# Mutants of a nanobody modelled against a Popillia japonica peptidase A2 domain protein

The starting design was a 113-residue nanobody (VHH) directed at a peptidase A2 domain-containing protein from Popillia japonica. The structures and binding effects below may be plausible, but all were computed and none measured. Numbering runs sequentially along each chain, without an antibody scheme.

Target: MFGGMPRGRSPPVGAALNTIEATETPAIKLLVHECINLALIDTGASRTLVRSKWITGPTTSIPAMQLRLAAGNQTIRTDQQGTLDARTTTGVHFQCPAIPVEDLQADIILGVSWLIEQQDVIDLTRGCIHIGREQRQTIHFCR

Starting design: QVQLQESGGGLVQAGGSLRLSCAASGNSDALRSAGWYRQAPGKEREFVAAILENGETYYADSVKGRFTISRDNAKNTVYLQMNSLKPEDTAVYYCASLDYDYWGQGTQVTVSS

The nanobody sat around target T89, a loop residue contacted by binder S33 (CDR1), L52 and E53 (CDR2), and L98 and D99 (CDR3). Binder E56 formed a salt bridge with target R87, and Y58 lay against target L31 and E34. Framework F47 rested on target I36, while binder Y100 and D101 reached target H140 and C142, respectively.

## 1. D29->F and L98->I

The mutant carrying D29->F in CDR1 and L98->I in CDR3 was a poorer predicted binder than the baseline, here the starting design. Binder D29 had no stable target contact, whereas L98 lay against target T89. Isoleucine branches nearer the backbone and may have fitted less well, but no reliable pose emerged to test this.

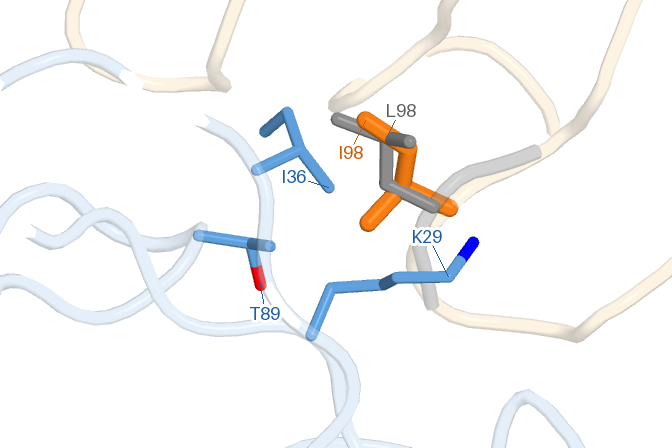
L98->I overlaid on the baseline pose near target K29, I36 and T89, with the old side chain gray, the new one orange and target residues blue. Here and below, any dashes link polar atoms that lie close in one sampled model; the text counts only contacts that most of the models share.

## 2. S28->I and Y102->G

Computed binding went down sharply with S28->I in CDR1 and Y102->G in CDR3. Neither original residue consistently touched the target, and the mutant could not be placed confidently, so contacts did not explain the loss.

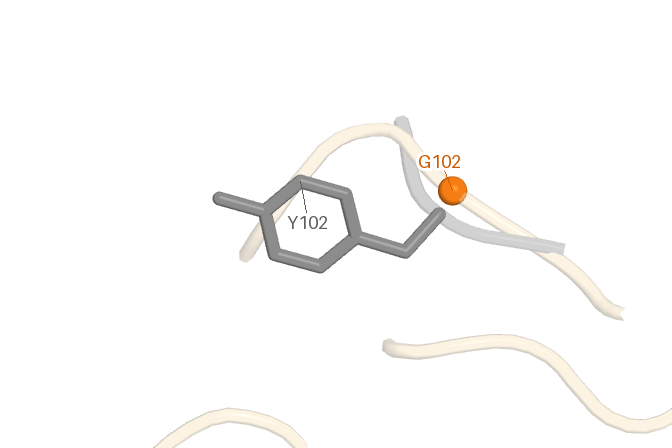
Y102->G overlaid on the baseline pose, with no target residue near enough to draw.

## 3. D29->F and R32->N

Combining the CDR1 mutations D29->F and R32->N was expected to reduce affinity. Neither baseline side chain held a steady contact, and the mutant's pose was uncertain. Removing charges may have altered the loop itself.

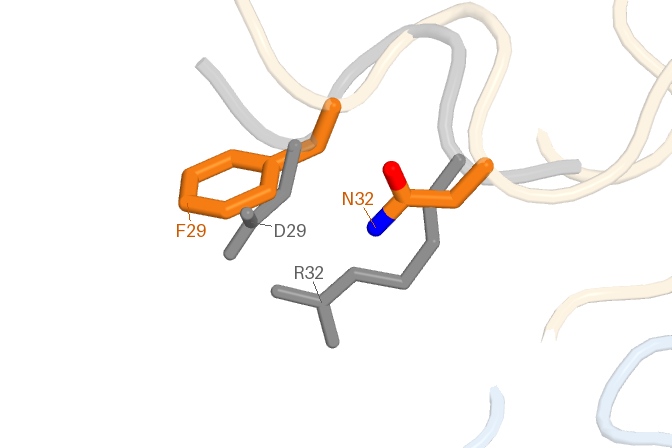
R32->N and D29->F, with no target residue within drawing range.

## 4. L98->I and Y102->G

Together, L98->I and Y102->G scored far below the baseline. Of these CDR3 residues, only L98 had rested on the target, at T89. No dependable pose was found, and the starting design remained the baseline.

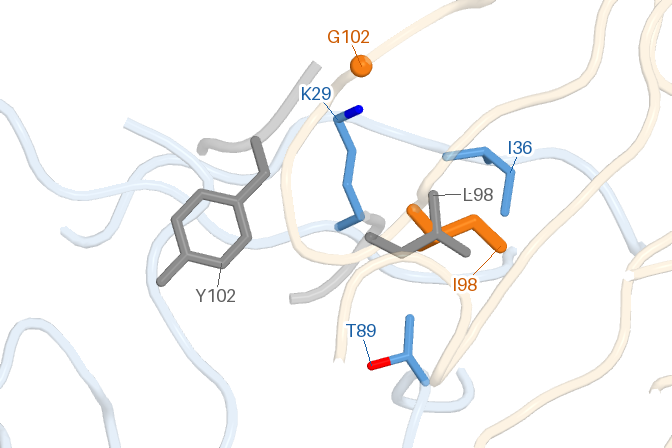
L98->I and Y102->G beside target K29, I36 and T89.

## 5. A50->Y and E53->L

With A50->Y and E53->L in CDR2, the nanobody was expected to be a stronger binder, and both mutations were carried forward. Binder A50 had only grazed target I36, whereas tyrosine packed against both L31 and I36, plausibly filling space over these hydrophobic strand residues. L53 kept the glutamate's backbone hydrogen bond with target T89 and its packing on T90.

Elsewhere, binder D101 gained a salt bridge with target K29, R32 hydrogen-bonded to the target T138 backbone, and L52 reached target R87, while F47 left target I36. The contacts pointed toward the tyrosine, although neither mutation was tested alone.

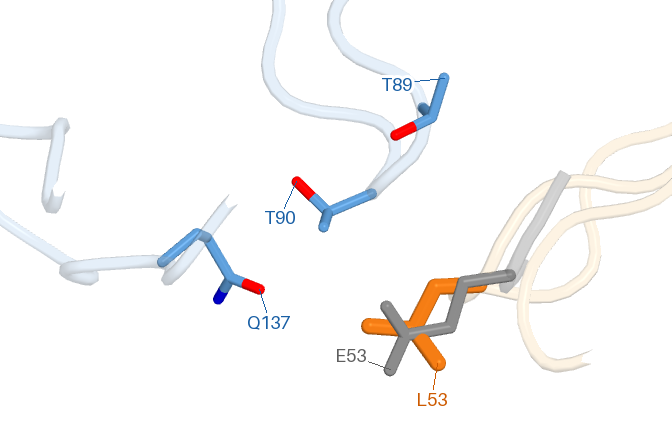
E53->L beside target T89, T90 and Q137.

## 6. L98->I and Y102->G

On the new baseline, L98->I with Y102->G gave a poorer predicted binder. Binder L98 had only brushed target K29, I36 and T89, and Y102 had no lasting contact. With the mutant's placement unresolved, the cause stayed unclear.

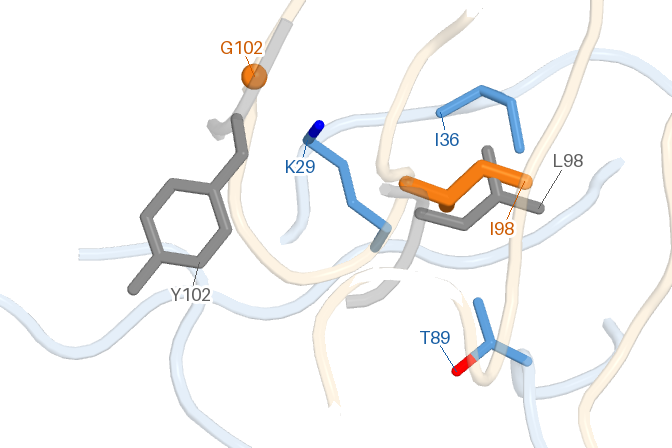
L98->I and Y102->G near target K29, I36 and T89.

## 7. S33->A and Y102->G

S33->A in CDR1, paired with Y102->G, left computed binding essentially unchanged and was not retained. Alanine gave up the serine's hydrogen bond to the target T89 backbone and made only glancing contact, while G102 grazed target K29. Binder Y50 moved from target I36 to E34, and framework Y37 took up packing on I36. Such rearrangements may have offset the missing bond.

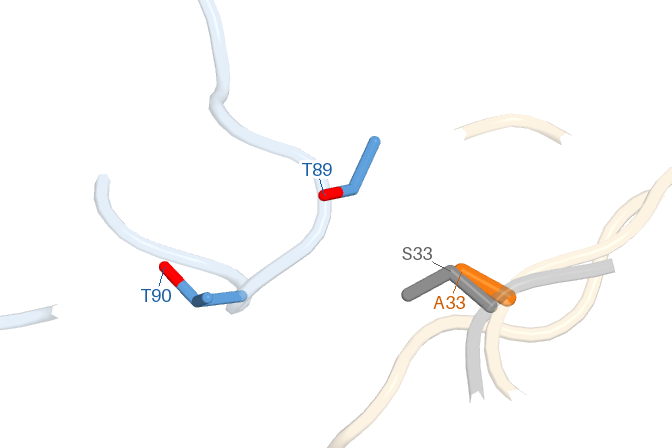
S33->A next to target T89 and T90.

## 8. L53->Q and Y100->L

The mutant with L53->Q in CDR2 and Y100->L in CDR3 scored level with the baseline, which stayed in place. Q53 preserved the backbone pairing with target T89 and the packing on T90, and L100 rested on target H140 as tyrosine had. Binder S33 lost its hydrogen bond to T89, while D99 gained packing there. Both mutated positions appeared tolerant of different chemistry.

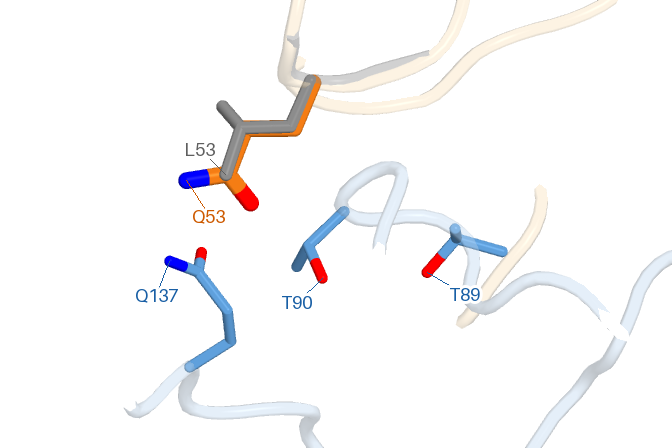
L53->Q near target T89, T90 and Q137, with the old binder overlaid on the new pose.

## 9. E56->F and D101->E

E56->F in CDR2 and D101->E in CDR3 were together expected to enhance affinity, and this mutant became the baseline. Phenylalanine gave up the salt bridge with target R87 but still packed against it, as aromatic rings often do with arginine. The longer E101 kept the salt bridge with target K29 and also reached M5.

The pose shifted. Binder Y50 left target I36, packed on E34 and hydrogen-bonded to the H33 backbone, while binder L52 reached target G91 and Y58 left target L31. The gain may have reflected this repositioning as much as either side chain.

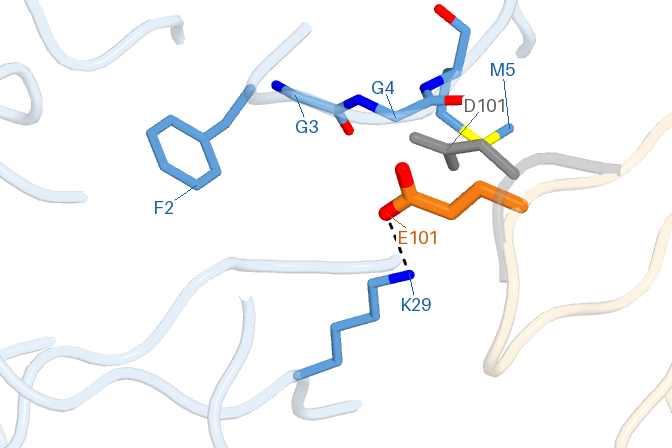
D101->E near target M5 and K29, with the old binder overlaid on the new pose.

## 10. E101->D and Y102->G

Introducing E101->D and Y102->G produced a much poorer predicted binder. Binder D101 lay against target C142, without the glutamate's contacts to K29 and M5, and position 102 still had no steady partner. In the shifted pose, the backbones of binder S97 and Y100 bonded to target K29. However, CDR2 lost the Y50 bond to target H33, the L52 packing on target G91 and the N54 backbone bond with target T90. This loosening of CDR2 may account for the drop.

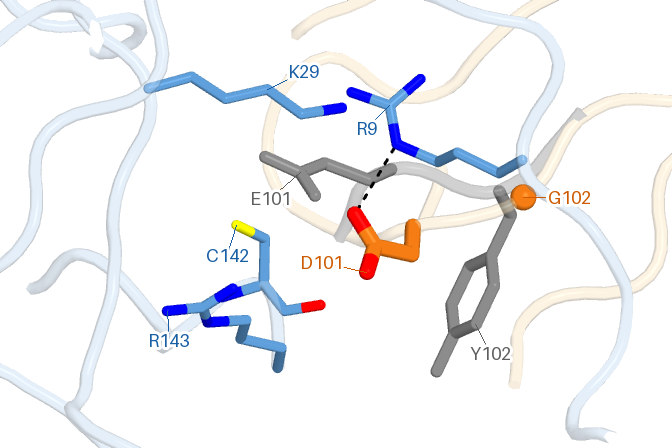
E101->D and Y102->G near target R9, K29, C142 and R143, with the old binder overlaid on the new pose.

## 11. S33->L and F56->E

The S33->L and F56->E mutant was expected to be a far weaker binder. Binder S33 had sat against target T89 and bonded to its backbone, and F56 had covered target R87. Leucine may have been too bulky where serine and alanine had fitted, and glutamate removed the aromatic surface. The pose was unreliable, and the two effects could not be separated.

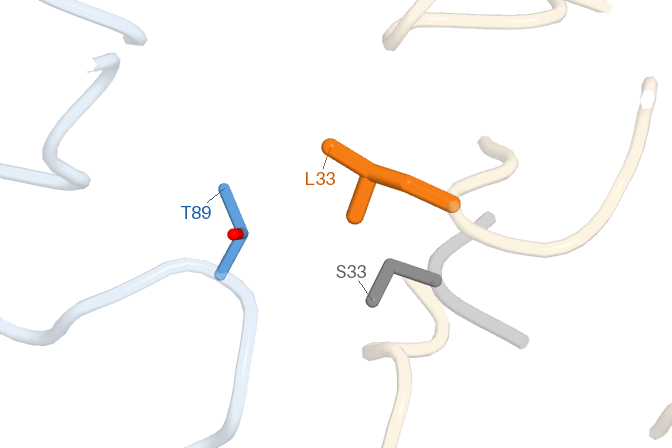
S33->L beside target T89.

## 12. R32->N and E101->D

Computed binding went up with R32->N and E101->D, and both were carried forward. Neither residue at binder position 32 held a target contact. D101 lost the packing on target M5 but this time kept the salt bridge with K29. Binder N54 and D99 gained packing on target T90 and T89, respectively.

The contacts only partly explained the gain. Mutant 10 had carried E101->D on the same baseline, so the contrast between them lay with the partner mutations.

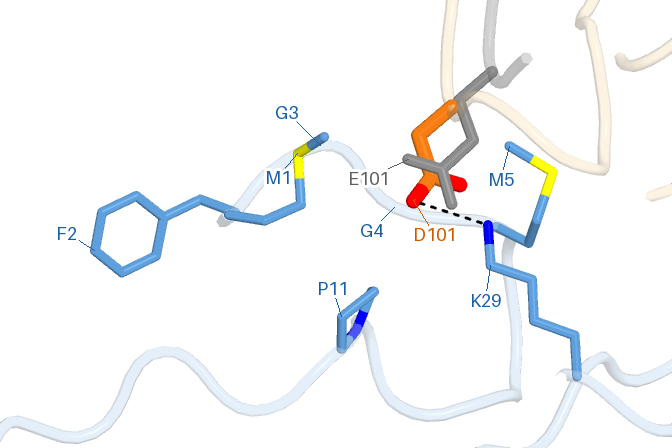
E101->D near target M5, P11 and K29.

## 13. D29->F and Y50->A

D29->F combined with Y50->A scored far below the baseline and yielded no trustworthy pose. Binder D29 had no regular partner, but Y50 had packed on target L31 and E34 and bonded to the H33 backbone. Alanine could supply neither the ring nor the hydroxyl, a likely cause, although D29->F had also appeared in earlier weakened mutants.

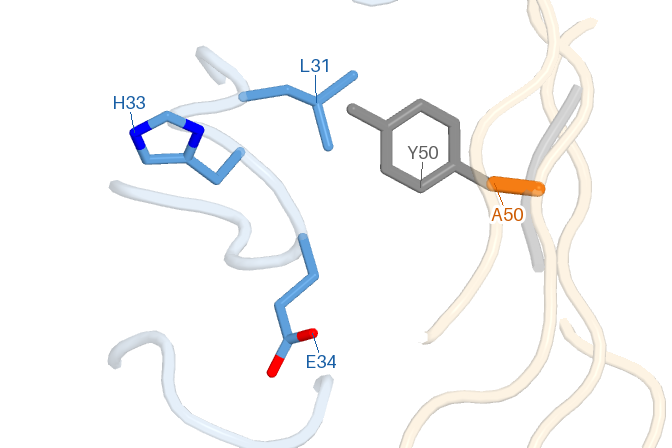
Y50->A overlaid on the baseline pose near target L31, H33 and E34.

## 14. L53->G and Y102->G

L53->G with Y102->G was expected to bind about as well as the baseline and was not adopted. G53 lost the packing on target T90 but kept the backbone bond with T89, which needs no side chain. The pose shifted, binder S33 lost its bond to T89, and framework W103 settled on target R9, which G102 also brushed. This new packing may have compensated.

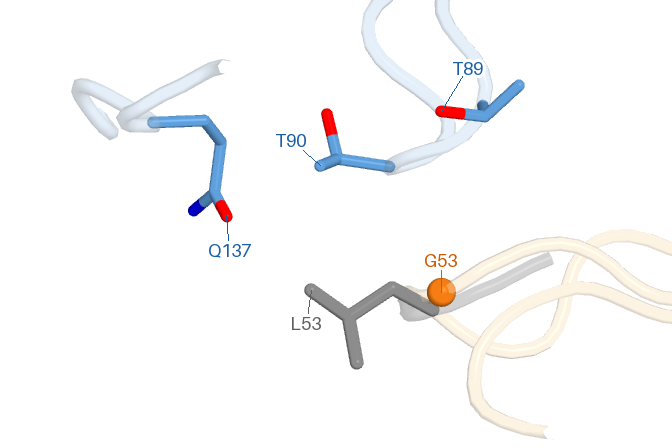
L53->G near target T89, T90 and Q137.

## 15. Y50->Q and N54->S

The CDR2 mutations Y50->Q and N54->S were expected to reduce affinity greatly. Binder Y50 had bridged target L31, H33 and E34. N54 had paired with the target T90 backbone, bonded to the G91 backbone and packed on both residues. Glutamine lacks the ring and serine has less reach, so either could have mattered, but no credible pose was obtained.

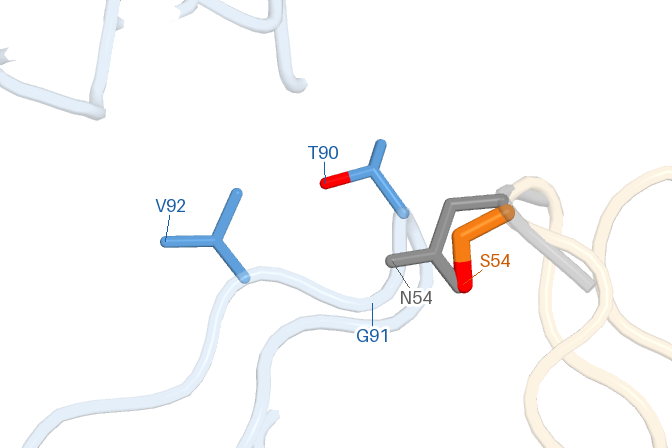
N54->S overlaid on the baseline pose near target T90, G91 and V92.

## The final design and what the target favors

Mutant 12 was the best design overall and a far better predicted binder than the start, with a moderately confident interface. It differed by R32->N, A50->Y, E53->L and E56->F, position 101 having returned to aspartate.

Final design: QVQLQESGGGLVQAGGSLRLSCAASGNSDALNSAGWYRQAPGKEREFVAYILLNGFTYYADSVKGRFTISRDNAKNTVYLQMNSLKPEDTAVYYCASLDYDYWGQGTQVTVSS

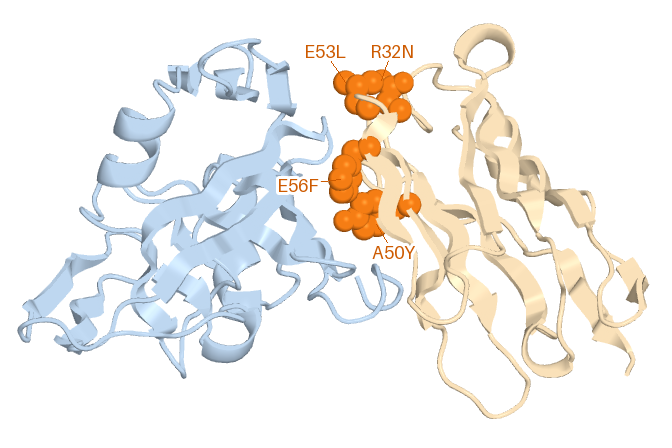
The final complex, with the target pale blue, the binder pale orange and side chains that differ from the start as orange spheres.

The predictions favored an interface carried by the binder's CDR2: tyrosine at 50 against target L31, H33 and E34, leucine at 52 among target L31, R87, T89 and G91, and phenylalanine at 56 on target R87. Binder positions 53 and 54 paired with the target T89 and T90 backbone. Position 53 accepted varied side chains, whereas 54 appeared best left as asparagine. Outside CDR2, the models favored a small residue at binder 33, leucine at 98, and an acid at 101 able to reach target K29.

Because mutations came in pairs, individual cautions remain inferences. The predictions disfavored removing the ring at binder 50, adding bulk at 33, and introducing D29->F or L98->I. Y102->G was sometimes tolerated but never accompanied a predicted gain.